Client: My target is an Rrf2 family transcriptional regulator from Candidatus Gottesmanbacteria. Its site mixes greasy helix side chains with charged groups and exposed backbone, so a nanobody must cover the former while satisfying the latter.

The target sequence is: MQPFMKISKREDFAIIFMSHLARQKSKEFLSLTKIAKSTGLSSFFLKHIALELKNKGLIESREGVIGGYRLKKSPGEISAAEILSAVSKEIVKTACYDGDCRLTSTKCICHSFWGRFNLKLASILNQVSLAEIAKI

The starting nanobody is: QVQLVESGGGLVQAEGSLRLSCLVSGDVFGAASMGWYRQAPGKQREFVARIFSGGSTTYADSVRGRFTISKDNSKKTLYLQMGSLQPEDTAVYYCRLFVWRDYWGQGTQVTVSS

A model of the two together, with the target as the first chain:
């Protein structure tokens, strides 16, 4: 049975990556190699996710032997919505999102429904902190 | 077209109180995670307080017990009640709203004299 909504590897791994960093006891930078080993995720894929998370100011990086990644904000300060929006531009994308309405050829008349739907999803995702996700 | 307008800043004596307000335009208030940040001269902007869309709150250690964040959904307004103010609380205070992207206010100056 297929789910109504699918979470891609990008969203799933962003949550895993951030949760792993949140559970570290120190402010030390954690190498990508250690994160990949602990999570079983591809280092190449993690590098792409880490770049997106860094660009949104959720993590910071350092080069060198003691380098790697760490949270830039405390886990209680970060919402699930912030993490997911870093790797996904939209919550729900519809056929009318990028173009003319299929019914009117202008403004999408369904936009109020999808707009409200997206706001409700964002509300749910903005209720949960990374600290809660990581159980710390 | 989301706009945030802060108000309530000013000059206050140490140990005094002040209430900041942030009026939110646009139909995003109920879905948002919102917060207050502050920036003192020569320093980086720092977290003060956050209220999640479900109503739970978090605070920076430096303000816990002295500041209270709250919101009024009917007025679409975020508040920061600041008590027991100290000179080190002097900063520009910024309202932040997040739904799927960030929105920031212009800031309001709070100055605490000793």
């Amino acid at each position: 049975m297929q789910p109504f909504m699918k979470i891609s590897k990008r969203e799933d791994f962003a949550i895993i990556f951030m949760s792993h960093l949140a559970r570290q006891k120190s402010k030390e930078f954690l190498s990508l190699t250690k994160i990949a080993k602990s999570t079983g995720l591809s280092s190449f894929f993690l590098k792409h996710i880490a770049l997106e998370l860094k660009n949104k100011g959720l993590i910071e990086s350092r080069e060198g032997v003691i380098g790697g990644y760490r949270l830039k904000k405390s886990p209680g300060e970060i919402s699930a919505a912030e993490i997911l929006s870093a790797v996904s531009k939209e919550i729900v994308k519809t056929a009318c999102y990028d173009g003319d309405c299929r019914l009117t050829s202008t403004k999408c008349i369904c936009h109020s429904f999808w707009g409200r739907f997206n706001l409700k999803l964002a509300s749910i995702l903005n209720q949960v902190s990374l600290a809660e996700i990581a159980k710390i | 077209q989301v706009q945030l307008v802060e108000s309530g800043g000013g000059l206050v004596q140490a140990e005094g109180s002040l209430r900041l307000s942030c009026l939110v335009s646009g139909d995003v208030f109920g879905a948002a995670s919102m917060g207050w940040y502050r920036q003192a001269p020569g320093k980086q902007r720092e977290f003060v307080a956050r209220i999640f869309s479900g109503g739970s709150t978090t605070y920076a250690d430096s303000v816990r017990g002295r500041f209270t964040i709250s919101k009024d959904n009917s007025k679409k307004t975020l508040y920061l009640q600041m008590g027991s103010l100290q000179p080190e609380d002097t900063a520009v205070y910024y309202c932040r709203l997040f739904v799927w992207r960030d929105y920031w206010g212009q800031g309001t100056q709070v100055t605490v004299s000793s």

Consultant: Every structure here, and every gain, loss or tie, is computed rather than measured. Numbering runs sequentially along each chain, with no antibody scheme. Initially, the binder's W100 nestles among target residues including L84, I91 and L125, while all three CDR loops meet the target's N126.

Client: Is predicted binding worse or better with R96M?

Consultant: Far better. In CDR3, the arginine forms a salt bridge with the target's E82 but also sits near its positively charged K73. Methionine makes no lasting target contact, so relief from repulsion plausibly outweighs the lost bridge. This variant becomes the current lead.

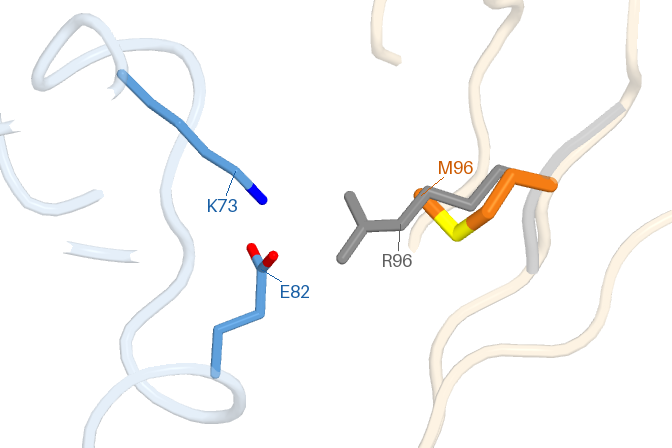
R96M near target K73 and E82, with the old side chain gray, the new one orange and target residues blue. Each close-up shows one of several predicted models, with close polar atoms joined by dashes; the discussion ignores those that don't recur across predictions.

Client: True or false: T58V would boost the modelled affinity.

Consultant: True, modelled affinity goes up. This CDR2 threonine rests against the target's G76, and valine reaches E77 as well. Trading a hydroxyl for a methyl probably improves the fit. The substitution is kept.

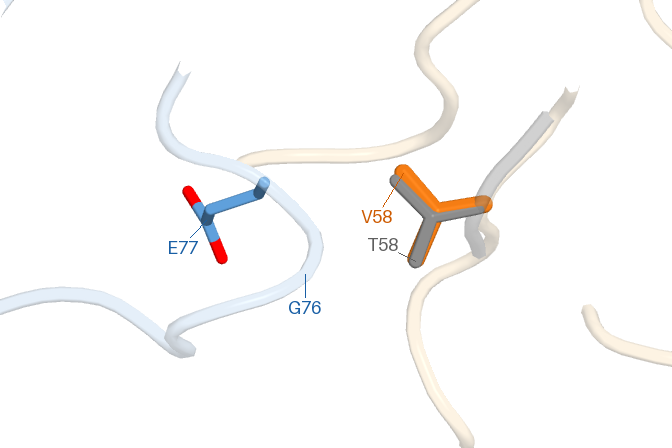
T58V beside target G76 and E77.

Client: Is the variant with A31Y and S33D predicted to bind more strongly than the current lead?

Consultant: No, it is predicted to be far weaker, and both CDR1 substitutions are dropped. Tyrosine adds contact with the target's K120, but aspartate loses serine's hydrogen bond to target N126. The binder's F52 also loses its hold on target I78, N126 and S129. This variant alone cannot apportion the blame.

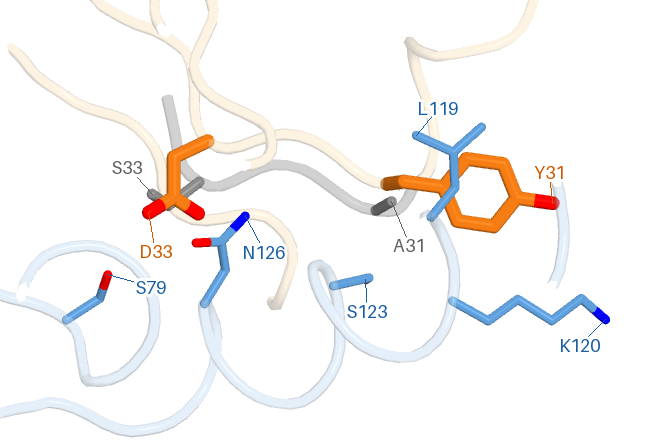
A31Y and S33D with target S79, L119, K120, S123 and N126.

Client: Say whether S53D raises predicted binding.

Consultant: It doesn't; it lowers it, so serine stays. This CDR2 side chain hydrogen-bonds to the target backbone at S123, N126 and Q127. Aspartate gives up those bonds for one to the S123 side chain. A negative group with no hydrogen to donate probably suits backbone carbonyls poorly.

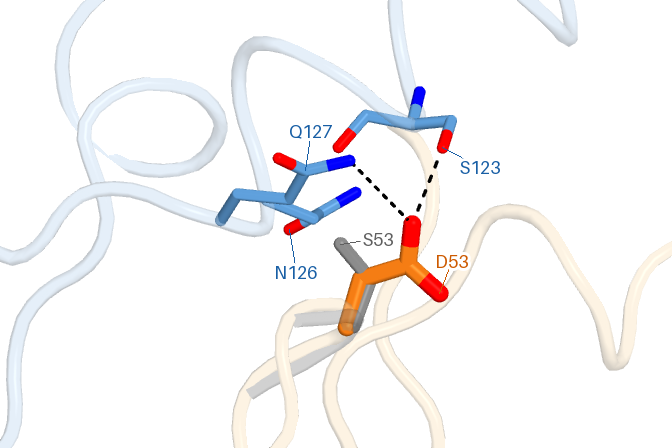
S53D with target S123, N126 and Q127.

Client: Is computed binding worse or better with A31Y alone?

Consultant: Neither; it is about unchanged, and alanine stays. Tyrosine adds packing on the target's K120 but loses a backbone hydrogen bond to N126. That points to S33D, alone or in combination with tyrosine, as the earlier problem.

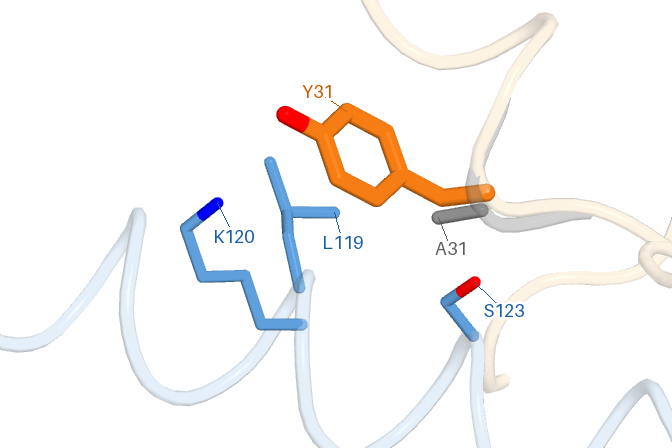
A31Y with target L119, K120 and S123.

Client: True or false: S56D would boost the expected affinity.

Consultant: False; expected affinity stays level. Serine in CDR2 only grazes the target's Q127, while aspartate lies near the target's negative E132. Any repulsion seems cheap at this margin of the site. The current lead stands.

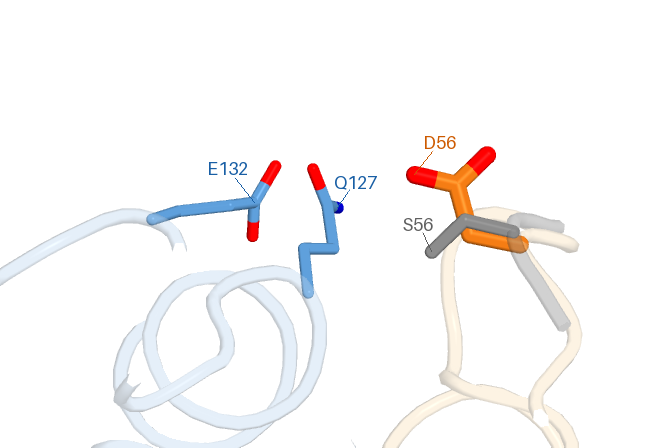
S56D with target Q127 and E132.

Client: Is the variant with G30R and R50Y a stronger predicted binder than the current lead?

Consultant: No, far weaker in the prediction, and it is dropped. Beforehand, G30 in CDR1 skims the target's S123, while R50 in CDR2 bonds to the target's E77 backbone and pairs with E82. The variant has no reliably placed complex, so its contacts are unknown. Losing that charge pair is a plausible cause, but G30R may contribute.

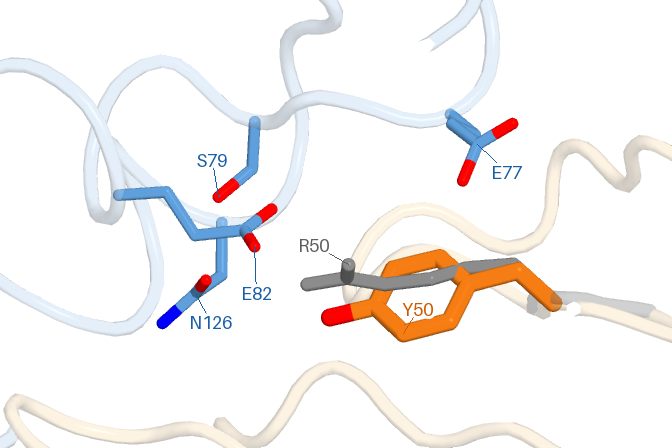
R50Y, overlaid on the earlier design's pose, with target E77, S79, E82 and N126.

Client: Say whether R50K raises modelled binding.

Consultant: It does. Lysine keeps both the hydrogen bond to the target's E77 backbone and the E82 salt bridge, and adds packing against E77. A slimmer positive group may fit this acidic spot more comfortably. K50 joins the current lead.

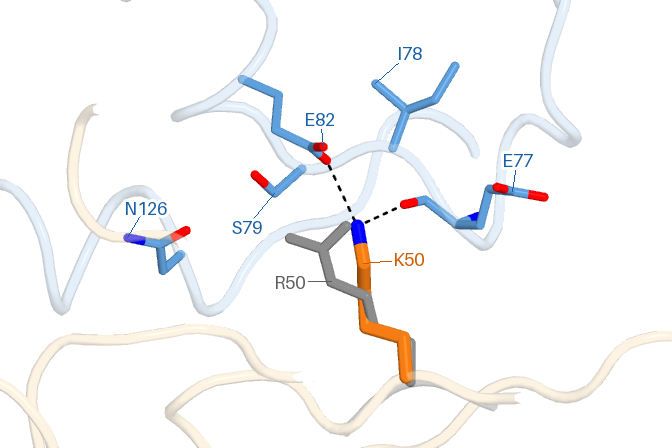
R50K with target E77, I78, S79, E82 and N126.

Client: Is predicted binding worse or better with F98T?

Consultant: Worse. The CDR3 phenylalanine lies against the target helix at A81 and E82. Threonine keeps the backbone hydrogen bond to target N126 but loses that packing, probably being too small. A new salt bridge from binder D102 to target K56 apparently cannot compensate, and F98 stays.

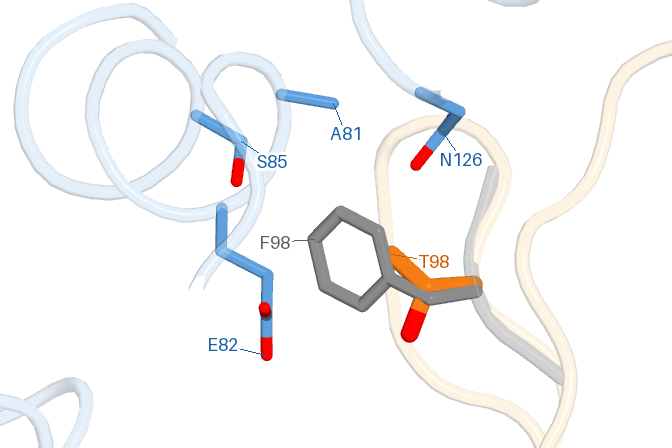
F98T with target A81, E82, S85 and N126.

Client: True or false: V99K would boost the computed affinity.

Consultant: False; computed affinity goes down, so valine remains. This CDR3 position retains its backbone hydrogen bond to the target's N126, and lysine adds contact with L119. The contacts don't explain the loss, though placing a charge beside leucine may be costly.

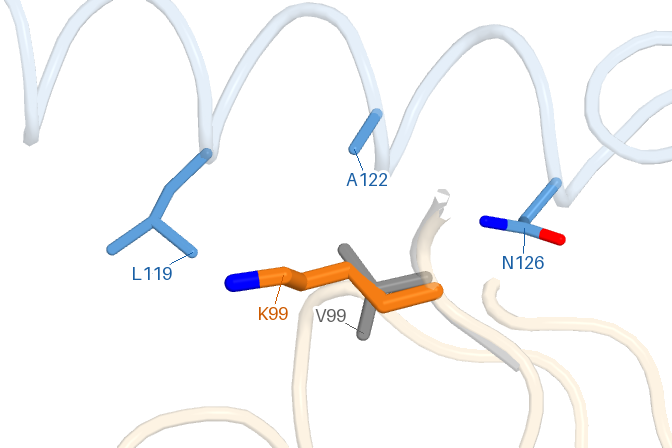
V99K with target L119, A122 and N126.

Client: Is the A32Q variant expected to bind more strongly than the current lead?

Consultant: No, it is expected to be weaker and is set aside. Either CDR1 residue only brushes the target's N126. With glutamine, binder A31 gains a backbone hydrogen bond to target S123, while binder F98 loses its own to N126. The extra bulk may nudge neighbouring loops.

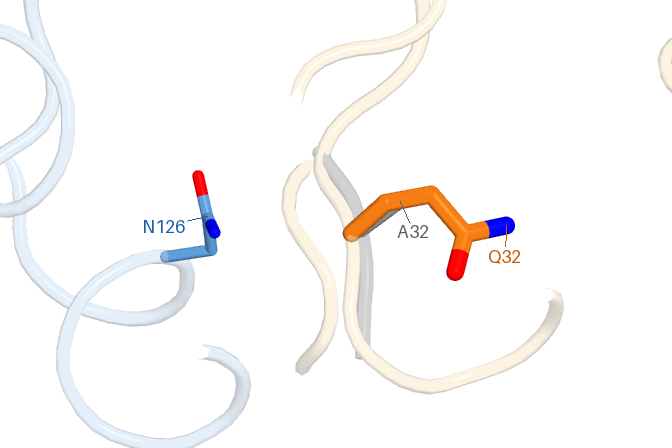
A32Q beside target N126.

Client: Say whether D27E raises predicted binding.

Consultant: It doesn't; predicted binding is flat. Both acids in CDR1 hardly reach the target's L119, so extra length seems to offer nothing. The substitution is not kept.

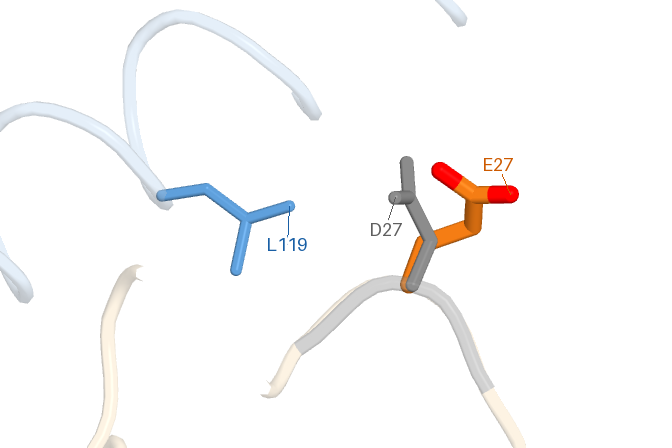
D27E near target L119.

Client: Is modelled binding worse or better with G30D?

Consultant: Neither; it is essentially unchanged. Aspartate, like glycine, makes only glancing contact with the target's S123, which may explain the tolerance. Glycine stays.

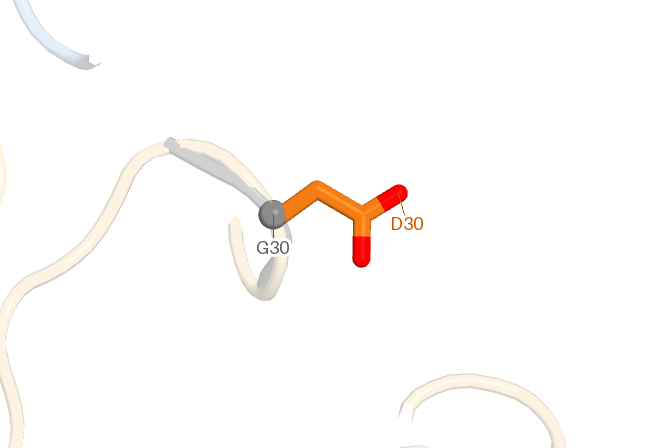
G30D, with no target residue close enough to draw.

Client: True or false: S53N would boost the predicted affinity.

Consultant: False; predicted affinity stays level, and serine is retained. Asparagine's side chain bonds to both the backbone and side chain of target S123, though it loses serine's side-chain bonds to N126 and Q127. Unlike aspartate, it is neutral and can donate hydrogen bonds, which is probably what this position needs.

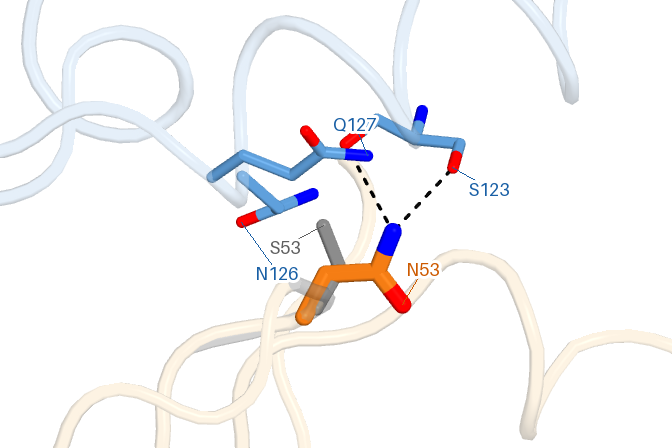
S53N with target S123, N126 and Q127.

Client: Is the variant with D27K and D102P a stronger computed binder than the current lead?

Consultant: Yes, it is computed to be stronger, and both substitutions are kept. Position 27 still only grazes the target's L119, position 102 in CDR3 has no persistent target contact either way, and binder F98 loses its backbone bond to target N126. The contacts don't explain the gain. Overall charge or loop stiffness might, but neither substitution can be credited alone.

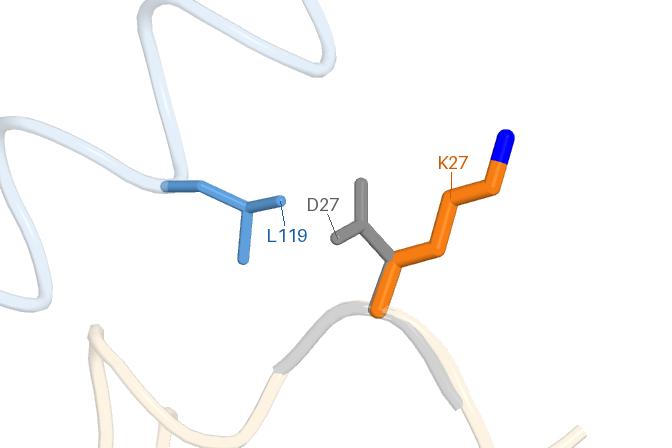
D27K near target L119.

Client: Which design comes out best overall?

Consultant: The one carrying D27K, R50K, T58V, R96M and D102P. It is predicted to bind far better than the start, with a confidently modelled interface.

Its sequence is: QVQLVESGGGLVQAEGSLRLSCLVSGKVFGAASMGWYRQAPGKQREFVAKIFSGGSTVYADSVRGRFTISKDNSKKTLYLQMGSLQPEDTAVYYCMLFVWRPYWGQGTQVTVSS

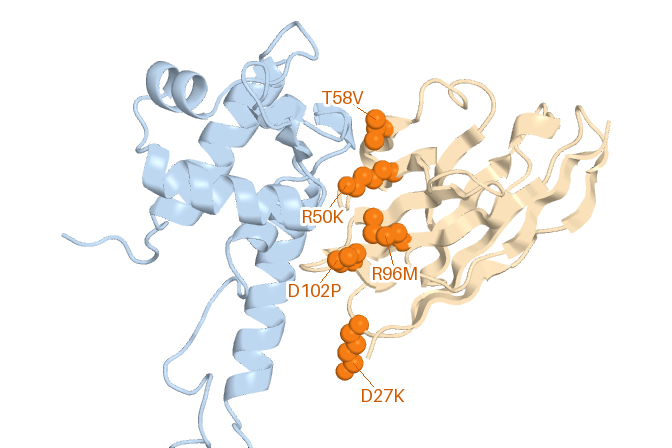
The whole final complex, with the target pale blue, the binder pale orange and side chains that differ from the start as orange spheres.

Client: What does this target want from a binder?

Consultant: The predictions favor an interface built on aromatic side chains. The binder's W100 covers the target's patch around L84, I91 and L125, F98 covers A81 and E82, and F52 spans I78, S79 and N126 through S129. Of those rings, only F98 is tested by substitution.

Around them, the predictions favor lysine at binder position 50 to meet the target's E77 backbone and E82, valine at 58, and uncharged methionine at 96. Near the target's N126, they favor a neutral hydrogen-bond donor at binder position 53, a small residue at 32 and probably serine at 33. The binder's K27 and P102 are supported only as a pair.

On the binder, they argue against arginine at 96, lysine at 99, aspartate at 53 and probably 33, shrinking F98, and combining G30R with R50Y. Charge at this interface seems to pay where it has a partner and no like charge close by.